Client: How does a small helical protein grip a site where aromatic rings, charged side chains and backbone groups lie side by side? The target is acetolactate synthase from Roseobacteraceae, possibly just one domain of it.

Target sequence: MCAAMLLLASPLAAAEVPSGQEVVLHEVLVDAQETVTWLRFRFLTPQIAAGATQVSFDVAGQDMLHLCETVALPYIDEYTLSGDKVVISFMDRITEFGQPDPDAVQYFESFRPENGVCMWDEF

Starting minibinder: MAEKLAKKFVEDMKKKGKINKPITKKEVISVLWLLFSEPPEKLEESEDGKALVKEALKEFKKELKKQ

A model of the two together, with the target as the first chain:
């Protein structure tokens, strides 16, 4: 049984990332599963769209790590969220949660927070 | 629809270097949920969801054999 809860704050802040791409936090979800709770941070990142100037997954990985540490962890502390893992998701266009869009380009990475640092996690 | 999403699933796993061992159905469902927000109950219960999981498993196995 999947349970995801949309949190109170509507984050609209643009964040700076190593690649310089545009990043806007769209949605934060507490995704409580049977054995793990994923704290999911969904970002709109138009520049991962297919094309000659696409931000690649490898480049985006450093952006995701940066966002985990500079956006997600402070957000978790501020709102006193409880969870096991931080999931950073990128989408090149807004996709409705629960409504897959096969034309959207999407990346994600899962991290384990540890003493103010996001450790790359095995999915 | 299922074929396109299944291929994107495999590309995601390939870019992460995770096409190196067999994958379970439960793992496929988790990745589809995290990547595409496909609800696990839909993937397990609906005809469209089951088709996507089946196609994702098929594409993953096909790519794994290229190792």
């Amino acid at each position: 049984m999947c349970a995801a809860m949309l949190l109170l704050a509507s984050p609209l802040a643009a964040a700076e990332v190593p690649s310089g791409q545009e990043v806007v936090l769209h949605e934060v979800l507490v995704d409580a599963q049977e054995t793990v709770t994923w704290l999911r941070f969904r970002f709109l990142t138009p520049q991962i769209a297919a094309g000659a100037t696409q931000v690649s997954f490898d480049v985006a990985g450093q952006d995701m790590l940066h966002l985990c540490e500079t956006v997600a962890l402070p957000y978790i502390d501020e709102y006193t969220l409880s969870g096991d893992k931080v999931v950073i998701s990128f989408m090149d266009r807004i996709t409705e949660f629960g409504q897959p869009d096969p034309d959207a380009v999407q990346y994600f990475e899962s991290f384990r927070p540890e003493n103010g640092v996001c450790m790359w996690d095995e999915f | 629809m299922a074929e396109k999403l299944a291929k994107k699933f495999v590309e995601d796993m390939k870019k992460k270097g995770k096409i190196n061992k067999p994958i379970t159905k439960k793992e496929v469902i988790s990745v589809l949920w995290l990547l595409f927000s496909e609800p696990p109950e839909k993937l397990e219960e609906s005809e469209d969801g089951k088709a996507l999981v089946k196609e994702a498993l098929k594409e993953f196995k096909k790519e794994l054999k290229k190792q």

Consultant: Covering nonpolar surface generally pays, while taking water away from a polar group costs energy unless it finds a new partner. The structures and binding effects here are predictions, not measurements, and may be mistaken. Each mutant is built from and compared with the running best, initially your starting design.

Client: Binder L34 lies against target W38, R40, V87, F108 and F123, while binder F36 grazes target P100 and Q106. What does L34->Q/F36->Y do?

Consultant: It is computed to be strongly unfavorable, and no reliable bound arrangement emerges. A polar amide probably suits that largely nonpolar patch poorly, but the two replacements cannot be judged separately.

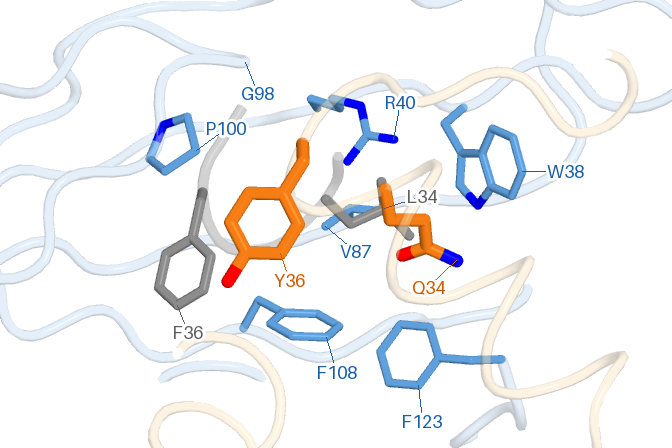
L34->Q/F36->Y near target W38, V87, P100 and F108, with old side chains gray, new ones orange and target residues blue. Only one of the repeated predictions is pictured each time, with dashes for its possible hydrogen bonds; only those that persist from model to model count as bonds in the text.

Client: What about K15->R, in the first helix, where the lysine rests on target F57?

Consultant: This mutant is expected to be a much stronger binder and becomes the running best. Arginine keeps that contact, reaches target Y107 and hydrogen-bonds to the backbone of target Q106. Its flat guanidinium group likely suits a spot offering both aromatic rings and a backbone acceptor.

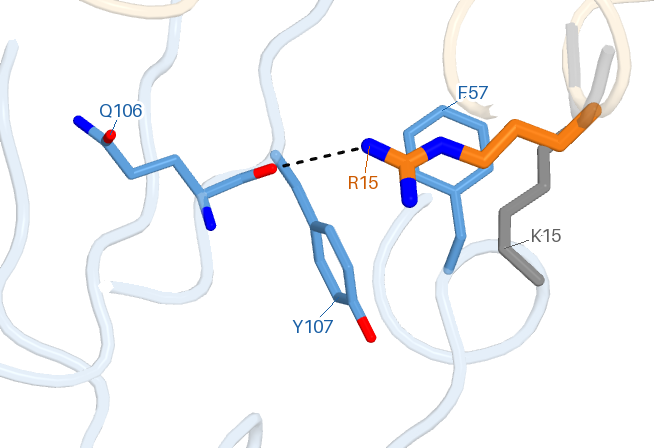
K15->R beside target F57, Q106 and Y107.

Client: Binder K18, in a loop, only brushes target E122 and F123. How does K18->F fare?

Consultant: It is computed to be unfavorable. The ring settles against both residues, and other contacts form nearby, though binder S37 loses a hydrogen bond to target G98. The added contacts do not explain the decline.

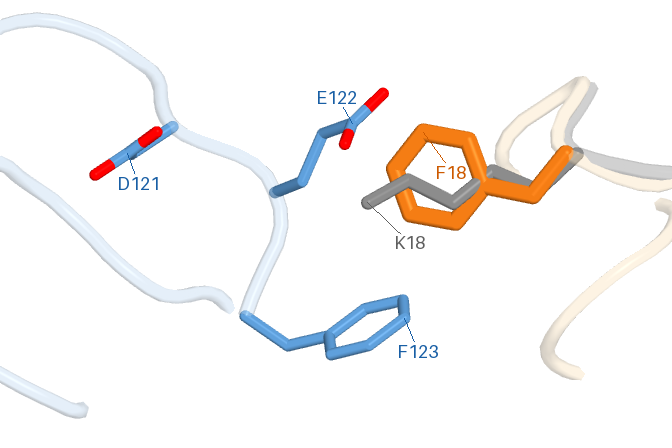
K18->F beside target D121, E122 and F123.

Client: And D12->N, at a first-helix aspartate that just skims target F108?

Consultant: We expect a weaker binder. Asparagine itself makes little contact, but binder R15, L34 and S37 lose hydrogen bonds to the target. The aspartate's charge may help position R15, one helical turn away.

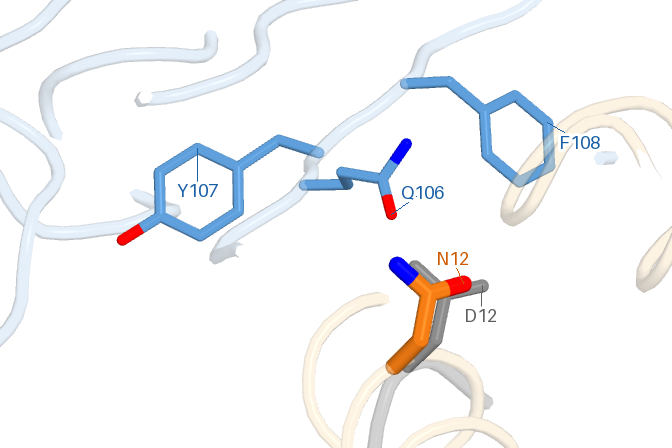
D12->N near target Q106, Y107 and F108.

Client: The binder's loop residue P39 sits against target G98. What happens with P39->V?

Consultant: The replacement is computed to be very unfavorable, leaving no dependable model of the complex. Proline restricts the backbone, so it plausibly holds this loop in a shape that fits the target.

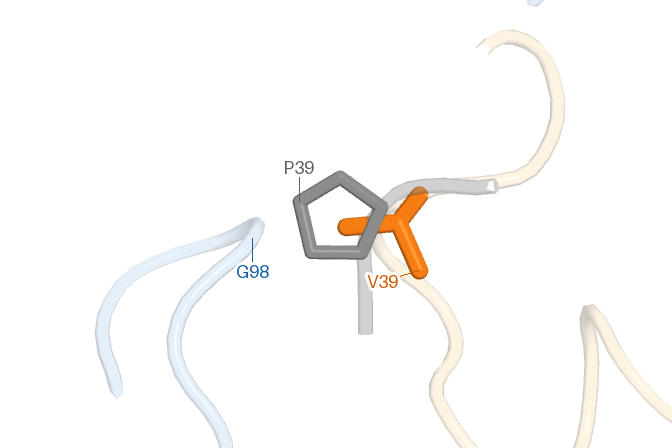
P39->V beside target G98.

Client: E41->M changes a third-helix glutamate that hardly reaches the target's M1. What is the effect?

Consultant: A much weaker binder is expected. Methionine finds no lasting partner, and binder S37 loses its hydrogen bond to target G98. These small changes leave the size of the effect unexplained.

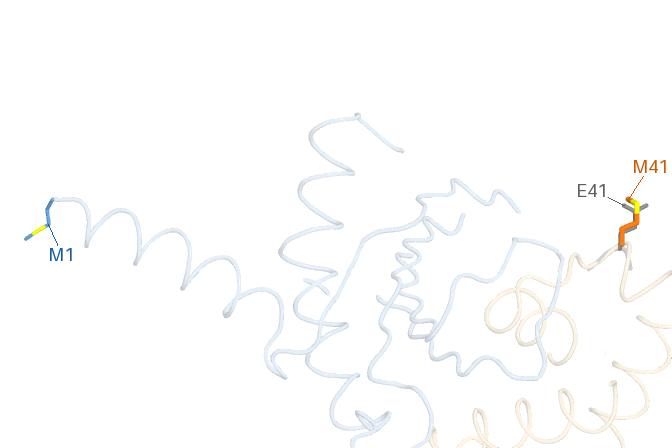
E41->M near the target's M1.

Client: In the second helix, binder W33 touches target D31, W38 and F97, hydrogen-bonding to D31 and, through its backbone, to target R40. What about W33->S?

Consultant: That is computed to be highly favorable, and it joins R15 in the running best. Serine keeps the backbone bond to target R40 and adds one from its hydroxyl. Binder S37 now bonds to target R42 and pairs backbone to backbone with target G98. Removing the bulky ring probably lets this stretch seat better.

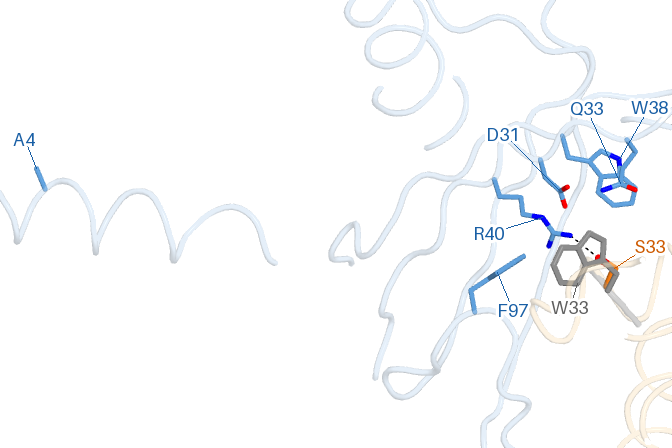
W33->S among target D31, W38, R40 and F97.

Client: Binder K8 hydrogen-bonds to the target backbone at P102 and A104, and binder R15 engages target F57, Q106 and Y107. How does K8->V/R15->L compare?

Consultant: It is expected to be a far weaker binder. Neither new residue holds a contact with the target. Short aliphatic side chains lack the reach and the hydrogen-bond donors, which likely matters, although each replacement's share is unknown.

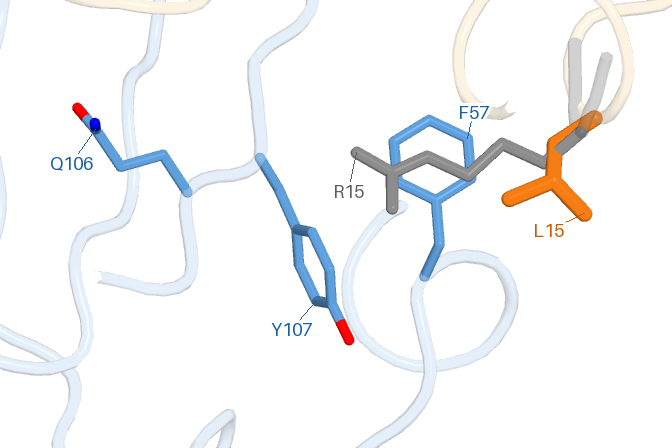
R15->L near target F57, Q106 and Y107.

Client: Binder K16 leans on target F57 and bonds to the backbone of target F108. What does K16->F give?

Consultant: The change is computed to be strongly unfavorable. Phenylalanine touches target F57 and Y107 but cannot make the backbone bond, and binder R15 loses its hold on target F57 and Q106. The ring seems to displace its neighbor.

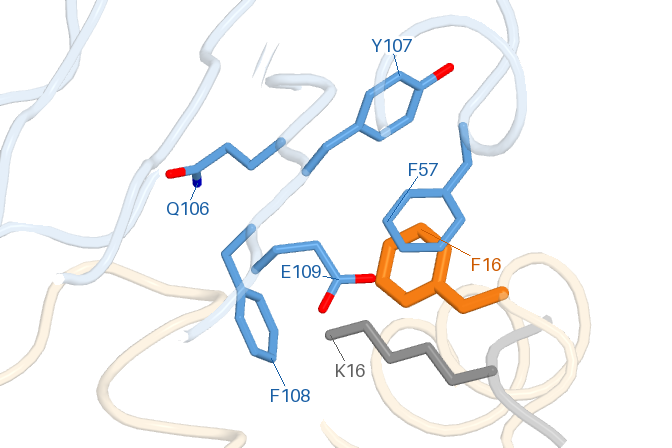
K16->F beside target F57, Y107 and F108.

Client: And L35->K, where the second-helix leucine nestles against target Q106 and F108?

Consultant: Here a much weaker binder is expected. Lysine stays against target F108 and bonds to the backbone of target Q106, while binder R15 loses its own bond there and its contact with target Y107. The two positive side chains may be competing for one site.

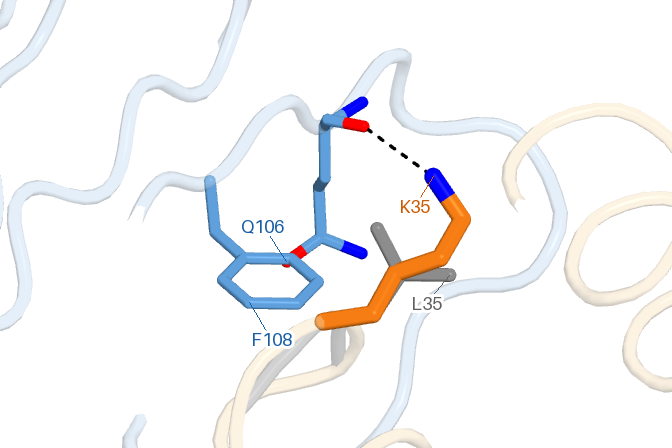
L35->K beside target Q106 and F108.

Client: Binder R15 lies along target F57 and Y107 and bonds to target Q106. What about R15->F?

Consultant: It is computed to be unfavorable. Only the contact with target F57 survives, suggesting that a flat shape is insufficient without arginine's length and hydrogen-bond donors.

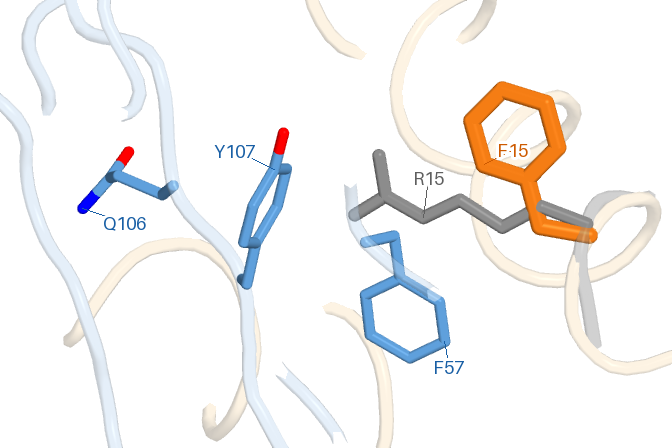
R15->F near target F57, Q106 and Y107.

Client: Back at the leucine touching target Q106 and F108, how does L35->Q do?

Consultant: This mutant is expected to be a weaker binder. Glutamine retains only target F108, and binder R15 again loses its bond to target Q106. The penalty is milder than with lysine, consistent with a nonpolar position that tolerates positive charge especially poorly.

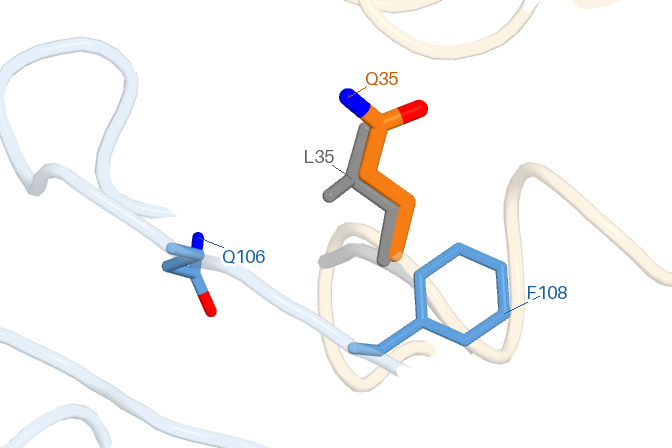
L35->Q beside target Q106 and F108.

Client: Binder S30, in the second helix, meets target W38, and binder E38, in the following loop, meets target G98 and P100. What comes of S30->I/E38->I?

Consultant: The pair is computed to be favorable, so both enter the running best. Binder I30 spans target W38 and F123, while binder I38 rests on target P100. Nonpolar side chains probably cover those rings better, but neither replacement can be credited alone.

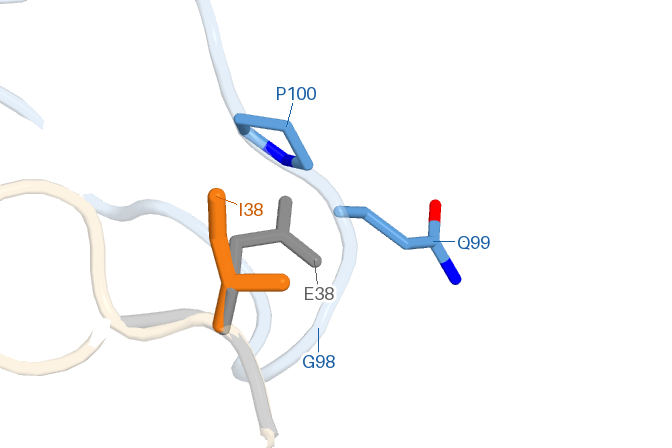
E38->I beside target G98, Q99 and P100.

Client: Binder E27 faintly touches target F123, and binder E41 now hydrogen-bonds to target Q33. What about E27->D/E41->Y?

Consultant: Predicted binding is about the same, and the running best stands. Aspartate makes fuller contact with target F123, while tyrosine has no persistent partner. The effects could be small or could cancel, so the earlier methionine result does not establish that glutamate is essential.

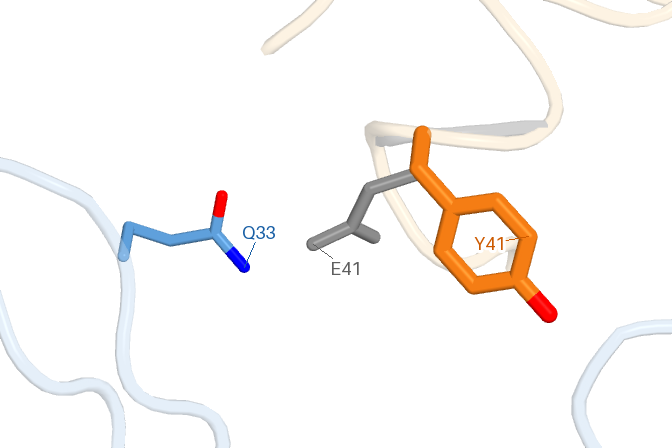
E41->Y near target Q33.

Client: Binder L34 sits among target W38, V87 and F108, while binder S37 touches target F97 and bonds to target R42 and G98. How does L34->Y/S37->M turn out?

Consultant: It is computed to be very unfavorable. Tyrosine adds contacts with target S110 and F123, but binder I30 loses the latter. Methionine reaches target S89 and lies against target R42 without the hydrogen bond. Crowding, the lost bond or both could be responsible.

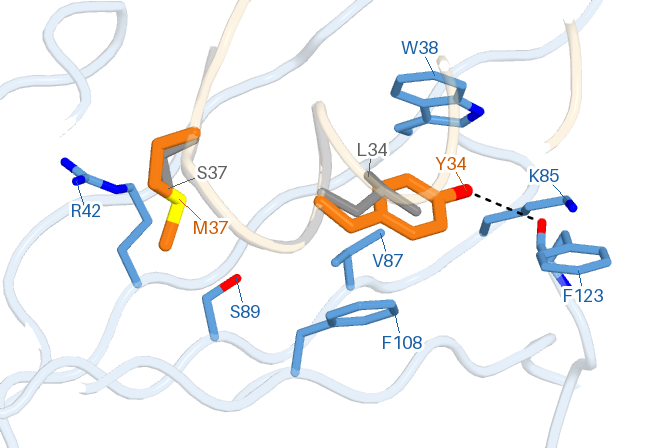
L34->Y/S37->M among target W38, R42, V87, S89, F108 and F123.

Client: Early in the first helix, binder K4 touches target P102 and forms a salt bridge with target D103. What does K4->I do?

Consultant: It is computed to be roughly neutral and is not carried forward. Isoleucine keeps the proline contact and gives up the salt bridge, which may be worth little because water competes for those charges.

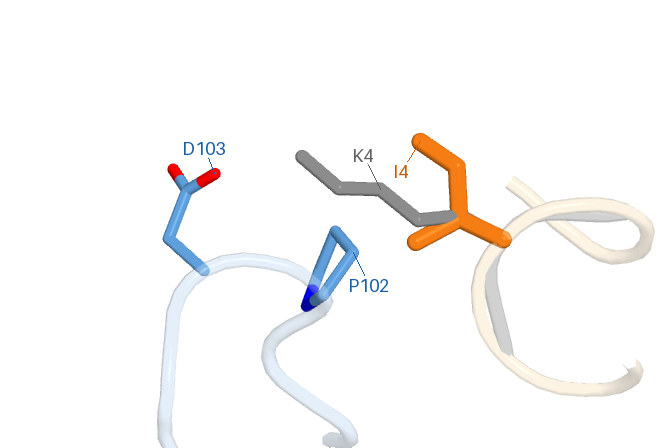
K4->I beside target P102 and D103.

Client: And S33->Q, at the serine that hydrogen-bonds to target R40?

Consultant: A weaker binder is expected. The glutamine bonds to the target's own Q33 and touches target W38, but keeps only the backbone bond to target R40. Binder P40 and E41 lose their contacts nearby. As with tryptophan, a larger side chain seems to obstruct close seating.

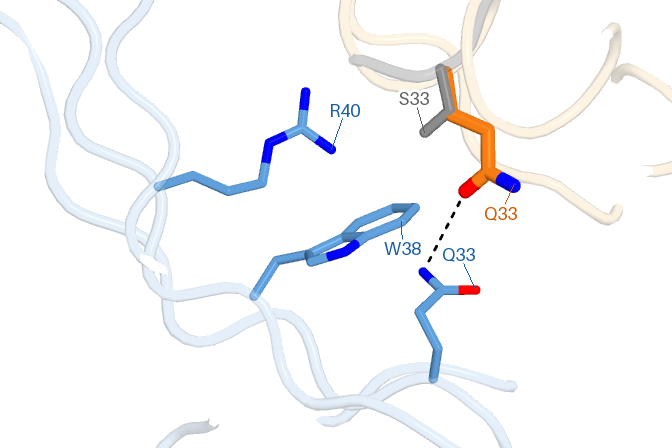
S33->Q among the target's Q33, W38 and R40.

Client: Binder K16 engages target F57 and the backbone of target F108, and binder L35 contacts target Q106, Y107 and F108. What about K16->A/L35->F?

Consultant: Together they are computed to be strongly unfavorable. Alanine keeps only target F57, phenylalanine keeps only target F108, and binder K8 and R15 also lose bonds to the target backbone. The missing amine, the bulkier ring or both may unsettle this region.

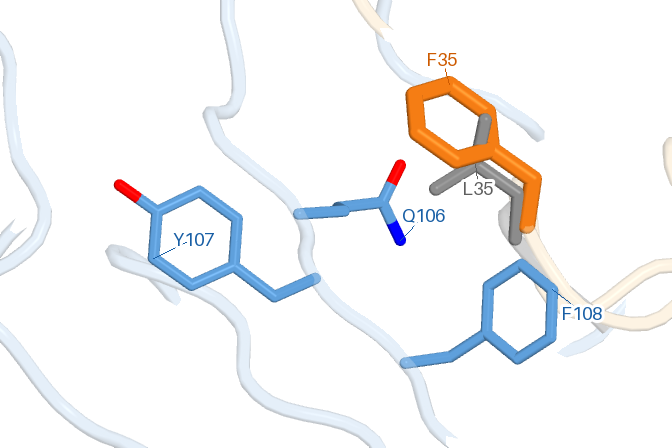
L35->F beside target Q106, Y107 and F108.

Client: Binder K65, in the fourth helix, has no regular contact with the target. How does K65->E fare?

Consultant: Binding is expected to be essentially unchanged, and the lysine stays. Glutamate finds no partner either, so the charge reversal is probably too distant to matter.

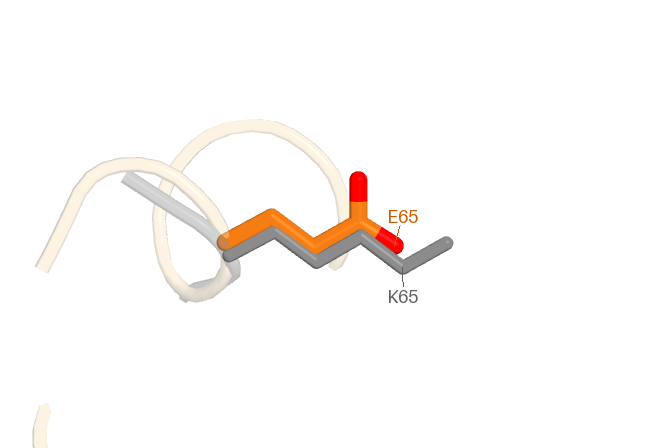
K65->E, with no target residue close enough to draw.

Client: Which design comes out best overall?

Consultant: The one carrying K15->R/S30->I/W33->S/E38->I. It is expected to be a much stronger binder than the start, and its interface is predicted with confidence.

Final sequence: MAEKLAKKFVEDMKRKGKINKPITKKEVIIVLSLLFSIPPEKLEESEDGKALVKEALKEFKKELKKQ

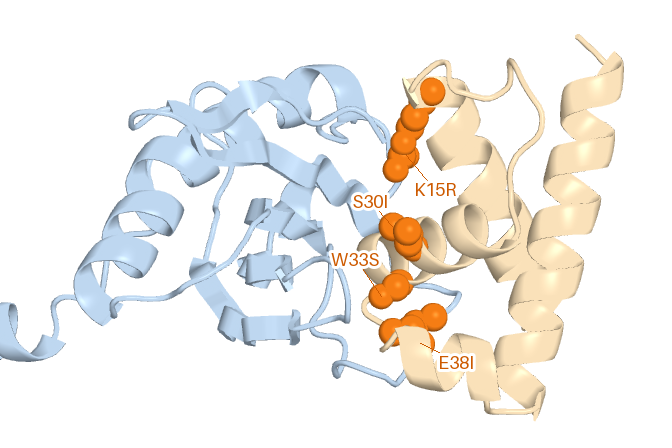
The whole final complex, with the target pale blue, the binder pale orange and side chains that differ from the start as orange spheres.

Client: So what does this target want from a binder?

Consultant: The predictions favor long hydrogen-bond donors on the first helix, where binder K8, R15 and K16 reach the target backbone from P102 to F108. Arginine is the best residue tried at binder position 15, possibly supported by binder D12.

On the second helix, they favor moderately sized aliphatic side chains, with binder I30, L34 and L35 covering target W38, V87, F108 and F123, though only L35 is tested alone. Small hydroxyl groups appear to suit the target's arginines, with binder S33 facing R40 and, less certainly, binder S37 facing R42. In the binder's loop, P39 is worth keeping, and I38 is accommodated against target P100.

They argue against bulk at binder position 33, polar side chains at 35, phenylalanine at 15, 16 or 18, and methionine at 41. Above all, they favor side chains that fit while leaving their neighbors room to reach the target.